A nanobody against a YfeK family protein

The starting design is a 116-residue nanobody modelled against a largely helical face of its target, a YfeK family protein from Pseudomonadota. Every structure and binding outcome here is a prediction, with no measurement behind it.

Target: MFNVIRISMMKRNALLFLLCTLFATPLLAKLNAHEEARIAAMLSALGEKKDLTFIRNGSSHNSEEAVSHLQLKLSKTRNRLDSAEQFIDNVASTSSVSGKPYLVRVDGKEETAQVFLHQLIAETDKTVKP

Starting design: QLQLVESGGGLVQAGGSLRLSCTASGSTNLMGWFRQGPGKEREFVAYIFIKNGNPYYADSVKGRFTISRDNAKNTLYLQMNSLKSEDTAVYYCAAIGLRPRFLLVWGKGTRVTVSS

Structure prediction before any mutation:
Amino acid sequence: MFNVIRISMMKRNALLFLLCTLFATPLLAKLNAHEEARIAAMLSALGEKKDLTFIRNGSSHNSEEAVSHLQLKLSKTRNRLDSAEQFIDNVASTSSVSGKPYLVRVDGKEETAQVFLHQLIAETDKTVKP
Amino acid sequence: QLQLVESGGGLVQAGGSLRLSCTASGSTNLMGWFRQGPGKEREFVAYIFIKNGNPYYADSVKGRFTISRDNAKNTLYLQMNSLKSEDTAVYYCAAIGLRPRFLLVWGKGTRVTVSS
């Protein structure tokens, strides 16, 4: 009897704790300086890809337009991100409107923006040091 | 090799203004400002993409700080208005260079102290 009530109260308190951490976590999430530098270097490299086509929602964009679009999405979402990988996976890879993956075409080959950007940041990470 | 030289740091009263400058010795794709306050980790302040001129700010400085660039002089500016004690930090210029491509380069920093 007493133990059943205490277990129920413990489950309610754990749920309340989870709700509090859920509501607080987005306000505490923040890209540190290294992660901001990683994203900045990746976007700079993207902007230098003159033969790149970025495809979103059926429309083709050049590399400069792609950078501008991704910078806008970052400005709206940065307080909910902890890492450059989260930016790639949760923001830069899909349309928030259509849910469709973004695509990148280079030299006649097409791949998802997710795959392309992970490869790109791996290259720029070689020159971005803590 | 790309080098960054900051200037303009100093002591300023809360509510005051200060302008930081950073001159790059070579071509850059992106330039920005980071800062490190006492006992804190280095944090993002602002950057500007050189080709399109679009500025990008941390939420803590938006509306108070303005980043700009003189492309002819390879010089980045940070106009800091309505300064608060929380803005006390060493401010670092950062740039993404073109030779070698995508190399992140840091300046030595300039100290800003905001007094009450």

Numbering runs sequentially along each chain, not by an antibody scheme. Binder L30, F34, Y47 and I96 cover target alanines A33, A40 and A41. In the binder's first loop, CDR1, N29 hydrogen-bonds to target E48. In CDR2, F49 rests against target S44 and V67, while F102 and L104 in CDR3 form backbone hydrogen bonds with target T127. This design is the initial running best.

The first candidate changes Y to E at position 56, on the edge of CDR2. With this mutation in place, the target is predicted to be engaged better. The tyrosine only grazes target Q71 and S75, whereas the glutamate hydrogen-bonds to Q71 and forms a salt bridge with R78. Binder N52 also gains a hydrogen bond to Q71. This polar patch seems to suit a smaller polar partner, and E56 is carried forward.

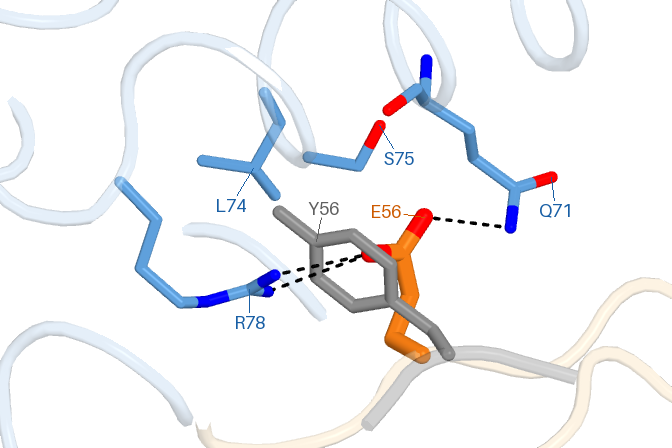
Y to E at binder position 56 beside target Q71, L74, S75 and R78, with the old side chain gray, the new one orange and target residues blue. Only one of the repeated predictions is pictured each time, with dashes for its possible hydrogen bonds; a bond that most other predictions lack is treated as absent in the text.

The next candidate combines E to Y at position 56 with R to P at position 101, in CDR3. In silico, the pair should sharply lower affinity. Tyrosine leans on target Q71 but gives up the hydrogen bond and salt bridge. Proline loses the backbone hydrogen bond from binder R101 to target T127, and neighboring binder F102 leaves target A45 and T124. Both mutations may contribute.

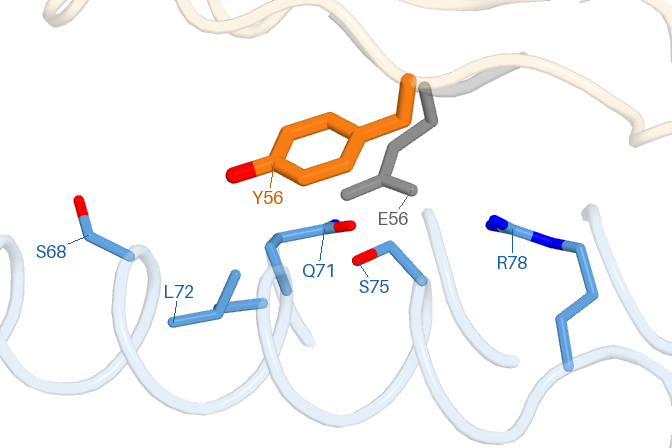
E to Y at binder position 56, near target Q71, S75 and R78.

R to S at position 101 comes with L to N at position 104, and the prediction is much looser binding than the running best. Serine keeps no stable contact, so the bond to target T127 goes. Asparagine merely brushes target V128, where leucine offers a nonpolar match, and binder F102 loses target E48. The two mutations' effects cannot be separated.

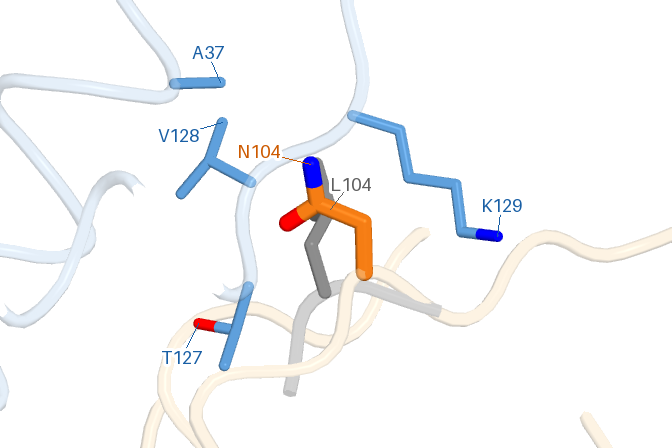
L to N at binder position 104, near target T127, V128 and K129.

One would expect the candidate with F to Y at position 49 to bind far more weakly than the running best. Phenylalanine nestles among target L43, S44, V67 and Q71. With tyrosine the binder shifts: the residue hydrogen-bonds to target R56 and lies against H61 and E65, while binder E56 loses its bond to target Q71. The original, partly nonpolar site may have no room for a hydroxyl.

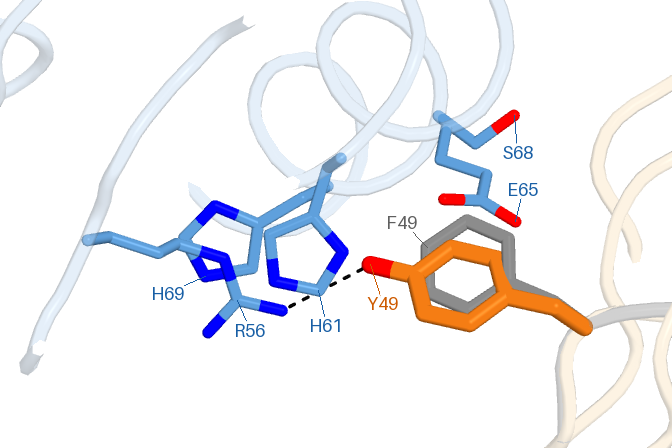
F to Y at binder position 49, near target R56, H61 and E65, with the old binder overlaid on the new pose.

With R to P at position 101 alone, the target is predicted to be engaged far worse than by the running best. Arginine's backbone bonds to target T127, but the proline candidate cannot be placed reliably. This mutation is therefore damaging even with binder E56 present, perhaps because proline restricts the shape of CDR3.

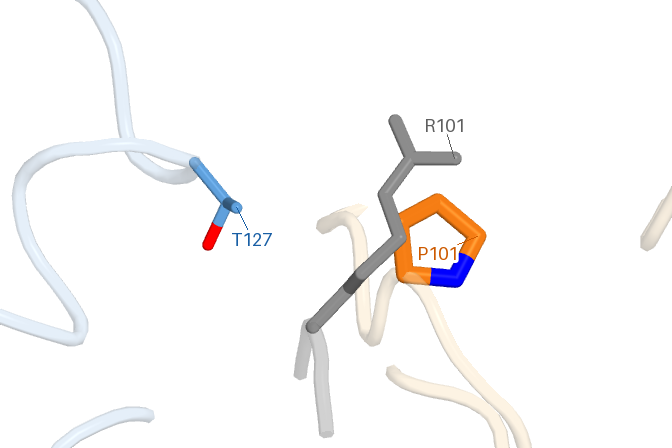
R to P at binder position 101, near target T127, with the candidate overlaid on the earlier pose.

In silico, N to D at position 29 should lower affinity. Asparagine lies against target S44 and E48, hydrogen-bonding to the latter. Aspartate bonds to S44 but sets a negative charge beside E48. The two side chains are similar in shape, so trading a hydrogen-bond donor for charge repulsion is the likely cost.

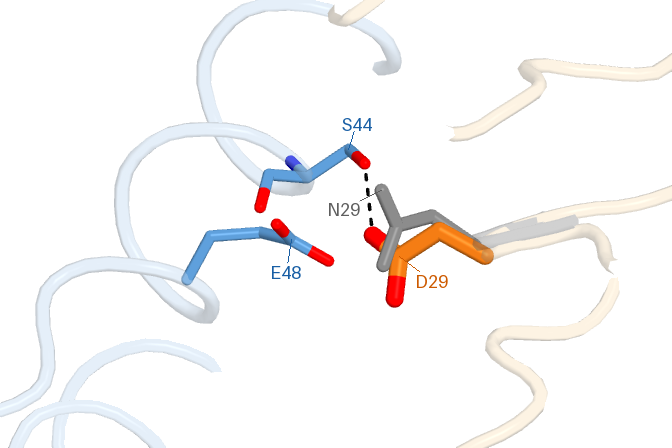
N to D at binder position 29, near target S44 and E48.

Pairing N to D at position 29 with E to Y at position 56 gives a candidate predicted to be much looser than the running best. No trustworthy arrangement emerges, so its contacts are unknown. The replaced residues bond to target E48, Q71 and R78, and the result agrees with each mutation being unfavorable separately.

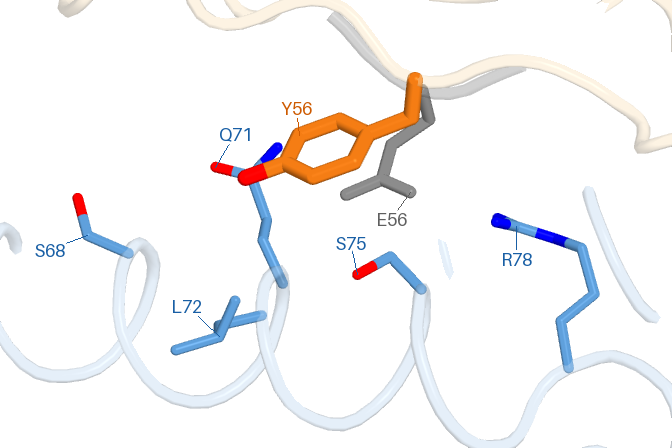
E to Y at binder position 56, near target Q71, S75 and R78, with the candidate overlaid on the earlier pose.

One would expect the candidate with K to R at position 51, in CDR2, to bind far more weakly than the running best. Lysine only skirts target G47, E48 and E64. Arginine forms a salt bridge with target E65, but with the binder sitting differently. The charge is unchanged, so the larger, flatter end of the side chain may be what unsettles the original fit.

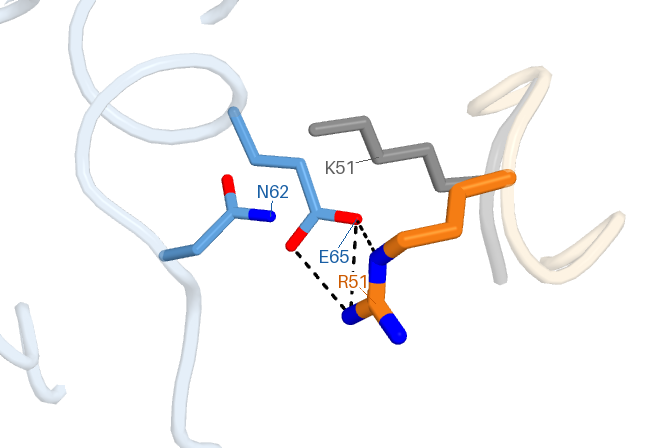
K to R at binder position 51, near target N62 and E65, with the old binder overlaid on the new pose.

With F to V at position 102 and L to T at position 104, the target is predicted to be engaged far worse than by the running best. Phenylalanine spans target S44, A45, E48 and T124 and bonds through its backbone to T127; valine only skims T127. Threonine hydrogen-bonds to the backbone of T127 but lacks leucine's contact with target V128. Polar bonds apparently do not repay the lost nonpolar bulk, though neither mutation is isolated.

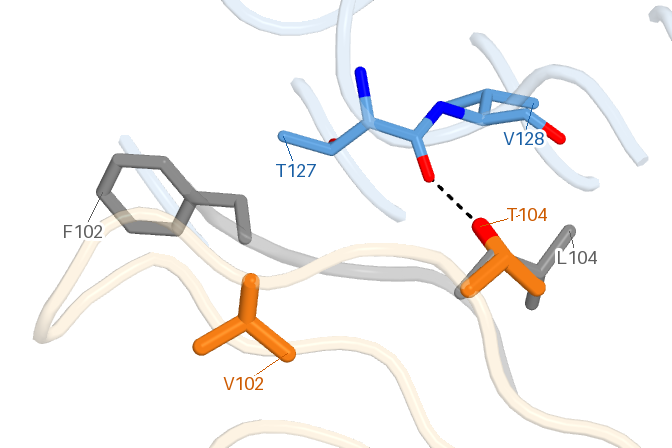
F to V at binder position 102 and L to T at position 104, near target T127 and V128, with the old binder overlaid on the new pose.

In silico, I to Y at position 96, early in CDR3, should greatly lower affinity. Tyrosine keeps isoleucine's contacts with target A41 and S44 and adds a hydrogen bond to T127, while binder N29 gains one to S44. However, binder F102 comes away from target A45 and T124. The larger ring may crowd that part of the loop, costing more than the new bonds return.

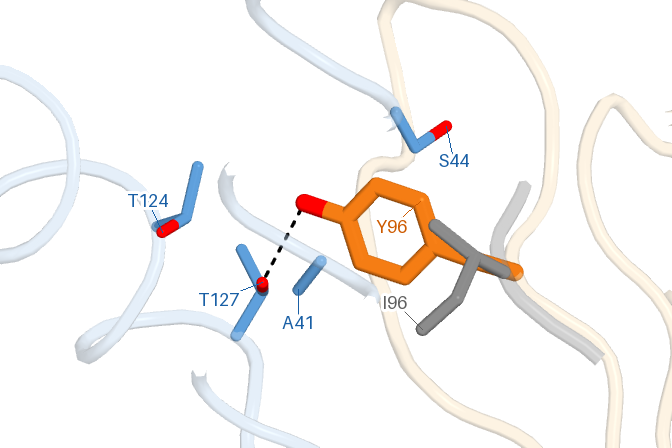
I to Y at binder position 96, near target A41, S44, T124 and T127.

E to Y at position 56 joins L to T at position 104, and the modelled binding is much looser than that of the running best. In the running best, glutamate bonds to target Q71 and R78, and leucine rests on V128. The candidate finds no dependable placement, so contacts cannot show which mutation matters more.

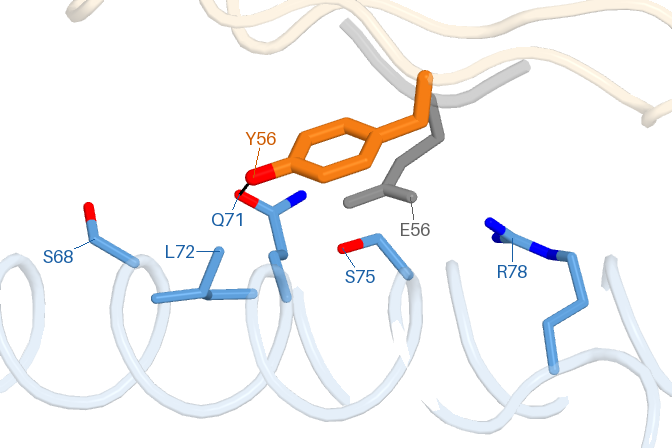
E to Y at binder position 56, near target S68, Q71, L72, S75 and R78.

One would expect the candidate with L to R at position 30 and R to Y at position 99 to bind far more weakly than the running best. The CDR1 leucine covers target A40, and the CDR3 arginine lies along target E48, hydrogen-bonding to it through the backbone. The new complex is too uncertain to read. A long, charged side chain seems a poor match for an alanine surface, but either mutation could be responsible.

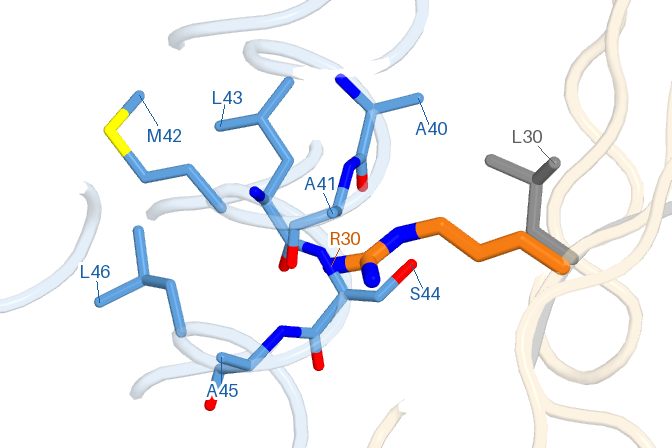
L to R at binder position 30, near target A40, A41, L43 and S44, with the candidate overlaid on the earlier pose.

With K to Y at position 51 in place, the target is predicted to be engaged far worse than by the running best. Where lysine makes only light contact, tyrosine settles against target G47, E64 and V67, and binder N29 gains a hydrogen bond to the backbone of target S44. These added contacts do not explain the result. Losing a positive charge near target E48 and E64 is one possible cause.

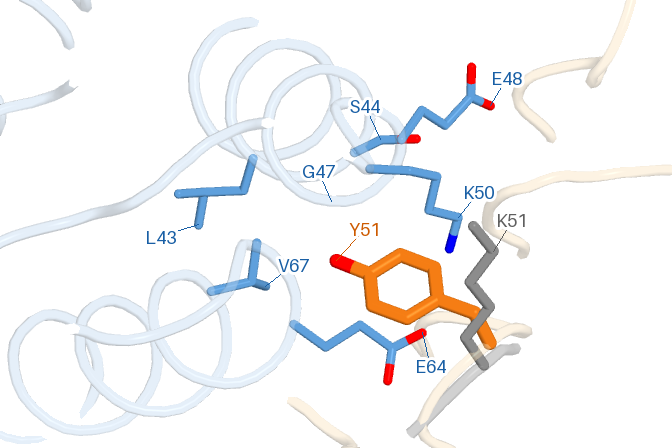
K to Y at binder position 51, near target G47, E48, E64 and V67.

In silico, K to D at position 51 should steeply lower affinity. No credible binding position is found for this candidate. Lysine sits near target E48 and E64, which would probably repel an aspartate. Charge cannot be the whole story, however, since arginine also fares badly, so lysine's slim, flexible shape may matter too.

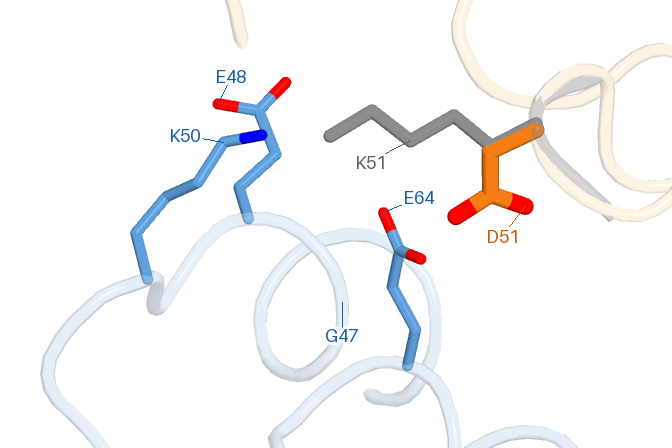
K to D at binder position 51, near target G47, E48, K50 and E64, with the candidate overlaid on the earlier pose.

N to T at position 52 comes with E to S at position 56, and the prediction is tighter binding than the running best. Asparagine hydrogen-bonds to target S68 and Q71, whereas threonine rests against target E64. Serine keeps glutamate's hydrogen bond to Q71 but drops the salt bridge to R78, which is evidently dispensable in this setting. Binder N29 also gains a bond to the backbone of target S44. The smaller side chains may let CDR2 sit more comfortably, though neither can take the credit alone. Both T52 and S56 are carried forward in the new running best.

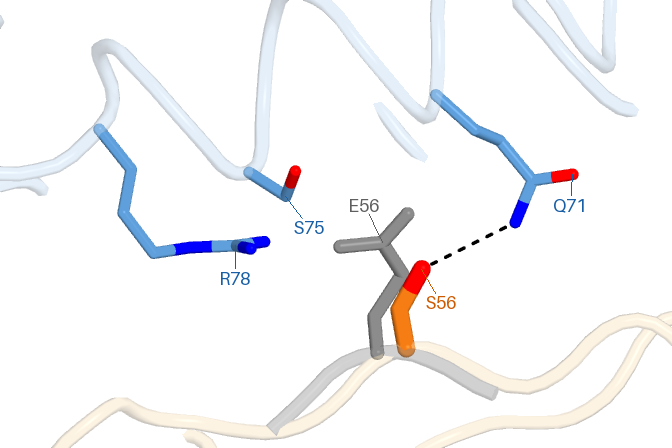
E to S at binder position 56, near target Q71, S75 and R78.

One would expect the candidate with N to D at position 29 and N to A at position 54 to bind far more weakly than the running best. Aspartate again bonds to target S44 but brings a like charge close to E48, replacing asparagine's hydrogen bond there. In CDR2, alanine cannot keep the bond from binder N54 to target S68 and only grazes Q71. Binder D59 gains a bond to target N79, but binder T52 leaves target E64 and binder L104 loses its backbone bond to target T127. The aspartate is unfavorable alone in the earlier design; the alanine's share is unknown.

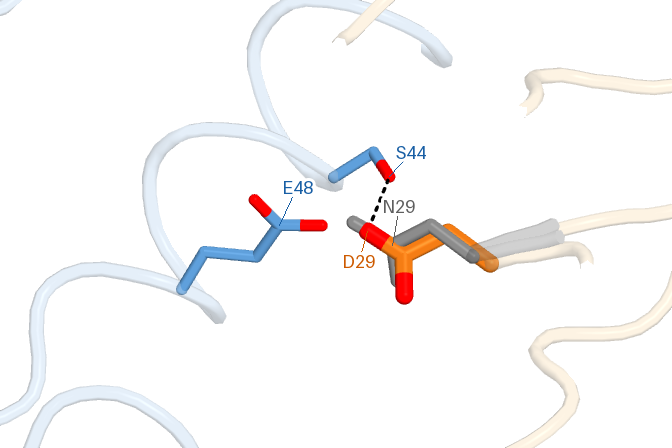
N to D at binder position 29, beside target S44 and E48.

The best design overall differs from the start by N to T at position 52 and Y to S at position 56. It is predicted to bind far better than the starting design, and its interface is modelled with confidence.

Final design: QLQLVESGGGLVQAGGSLRLSCTASGSTNLMGWFRQGPGKEREFVAYIFIKTGNPSYADSVKGRFTISRDNAKNTLYLQMNSLKSEDTAVYYCAAIGLRPRFLLVWGKGTRVTVSS

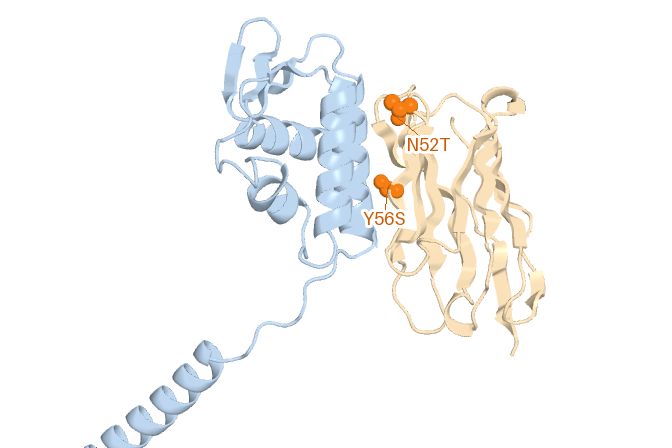
The whole final complex, with the target pale blue, the binder pale orange and the side chains that differ from the start as orange spheres.

The predictions favor a binder that covers this target's nonpolar surface with closely fitting side chains. Binder L30, F34, Y47 and I96 lie over target A33, A40 and A41, and binder F49 sits among target L43, S44, V67 and Q71. Tyrosine is disfavored at positions 49 and 96, even though it makes new hydrogen bonds. In CDR3, the favored arrangement keeps bulky, nonpolar F102 and L104 against target A45, E48 and V128, with backbone bonds to T127. Proline at position 101 is best avoided, as are smaller or polar residues at 102 and 104, although the evidence for those two positions comes only from paired mutations.

Around that core, the predictions favor compact, neutral polar side chains on the binder: N29 bonding to target S44 and E48, T52 resting on target E64, N54 bonding to target S68, and S56 bonding to target Q71. At position 51 they favor lysine, which forms a salt bridge with target E64 in the final design, over arginine, tyrosine or aspartate. They argue against tyrosine at position 56 and against negative charge at positions 29 and 51, beside the target's glutamates.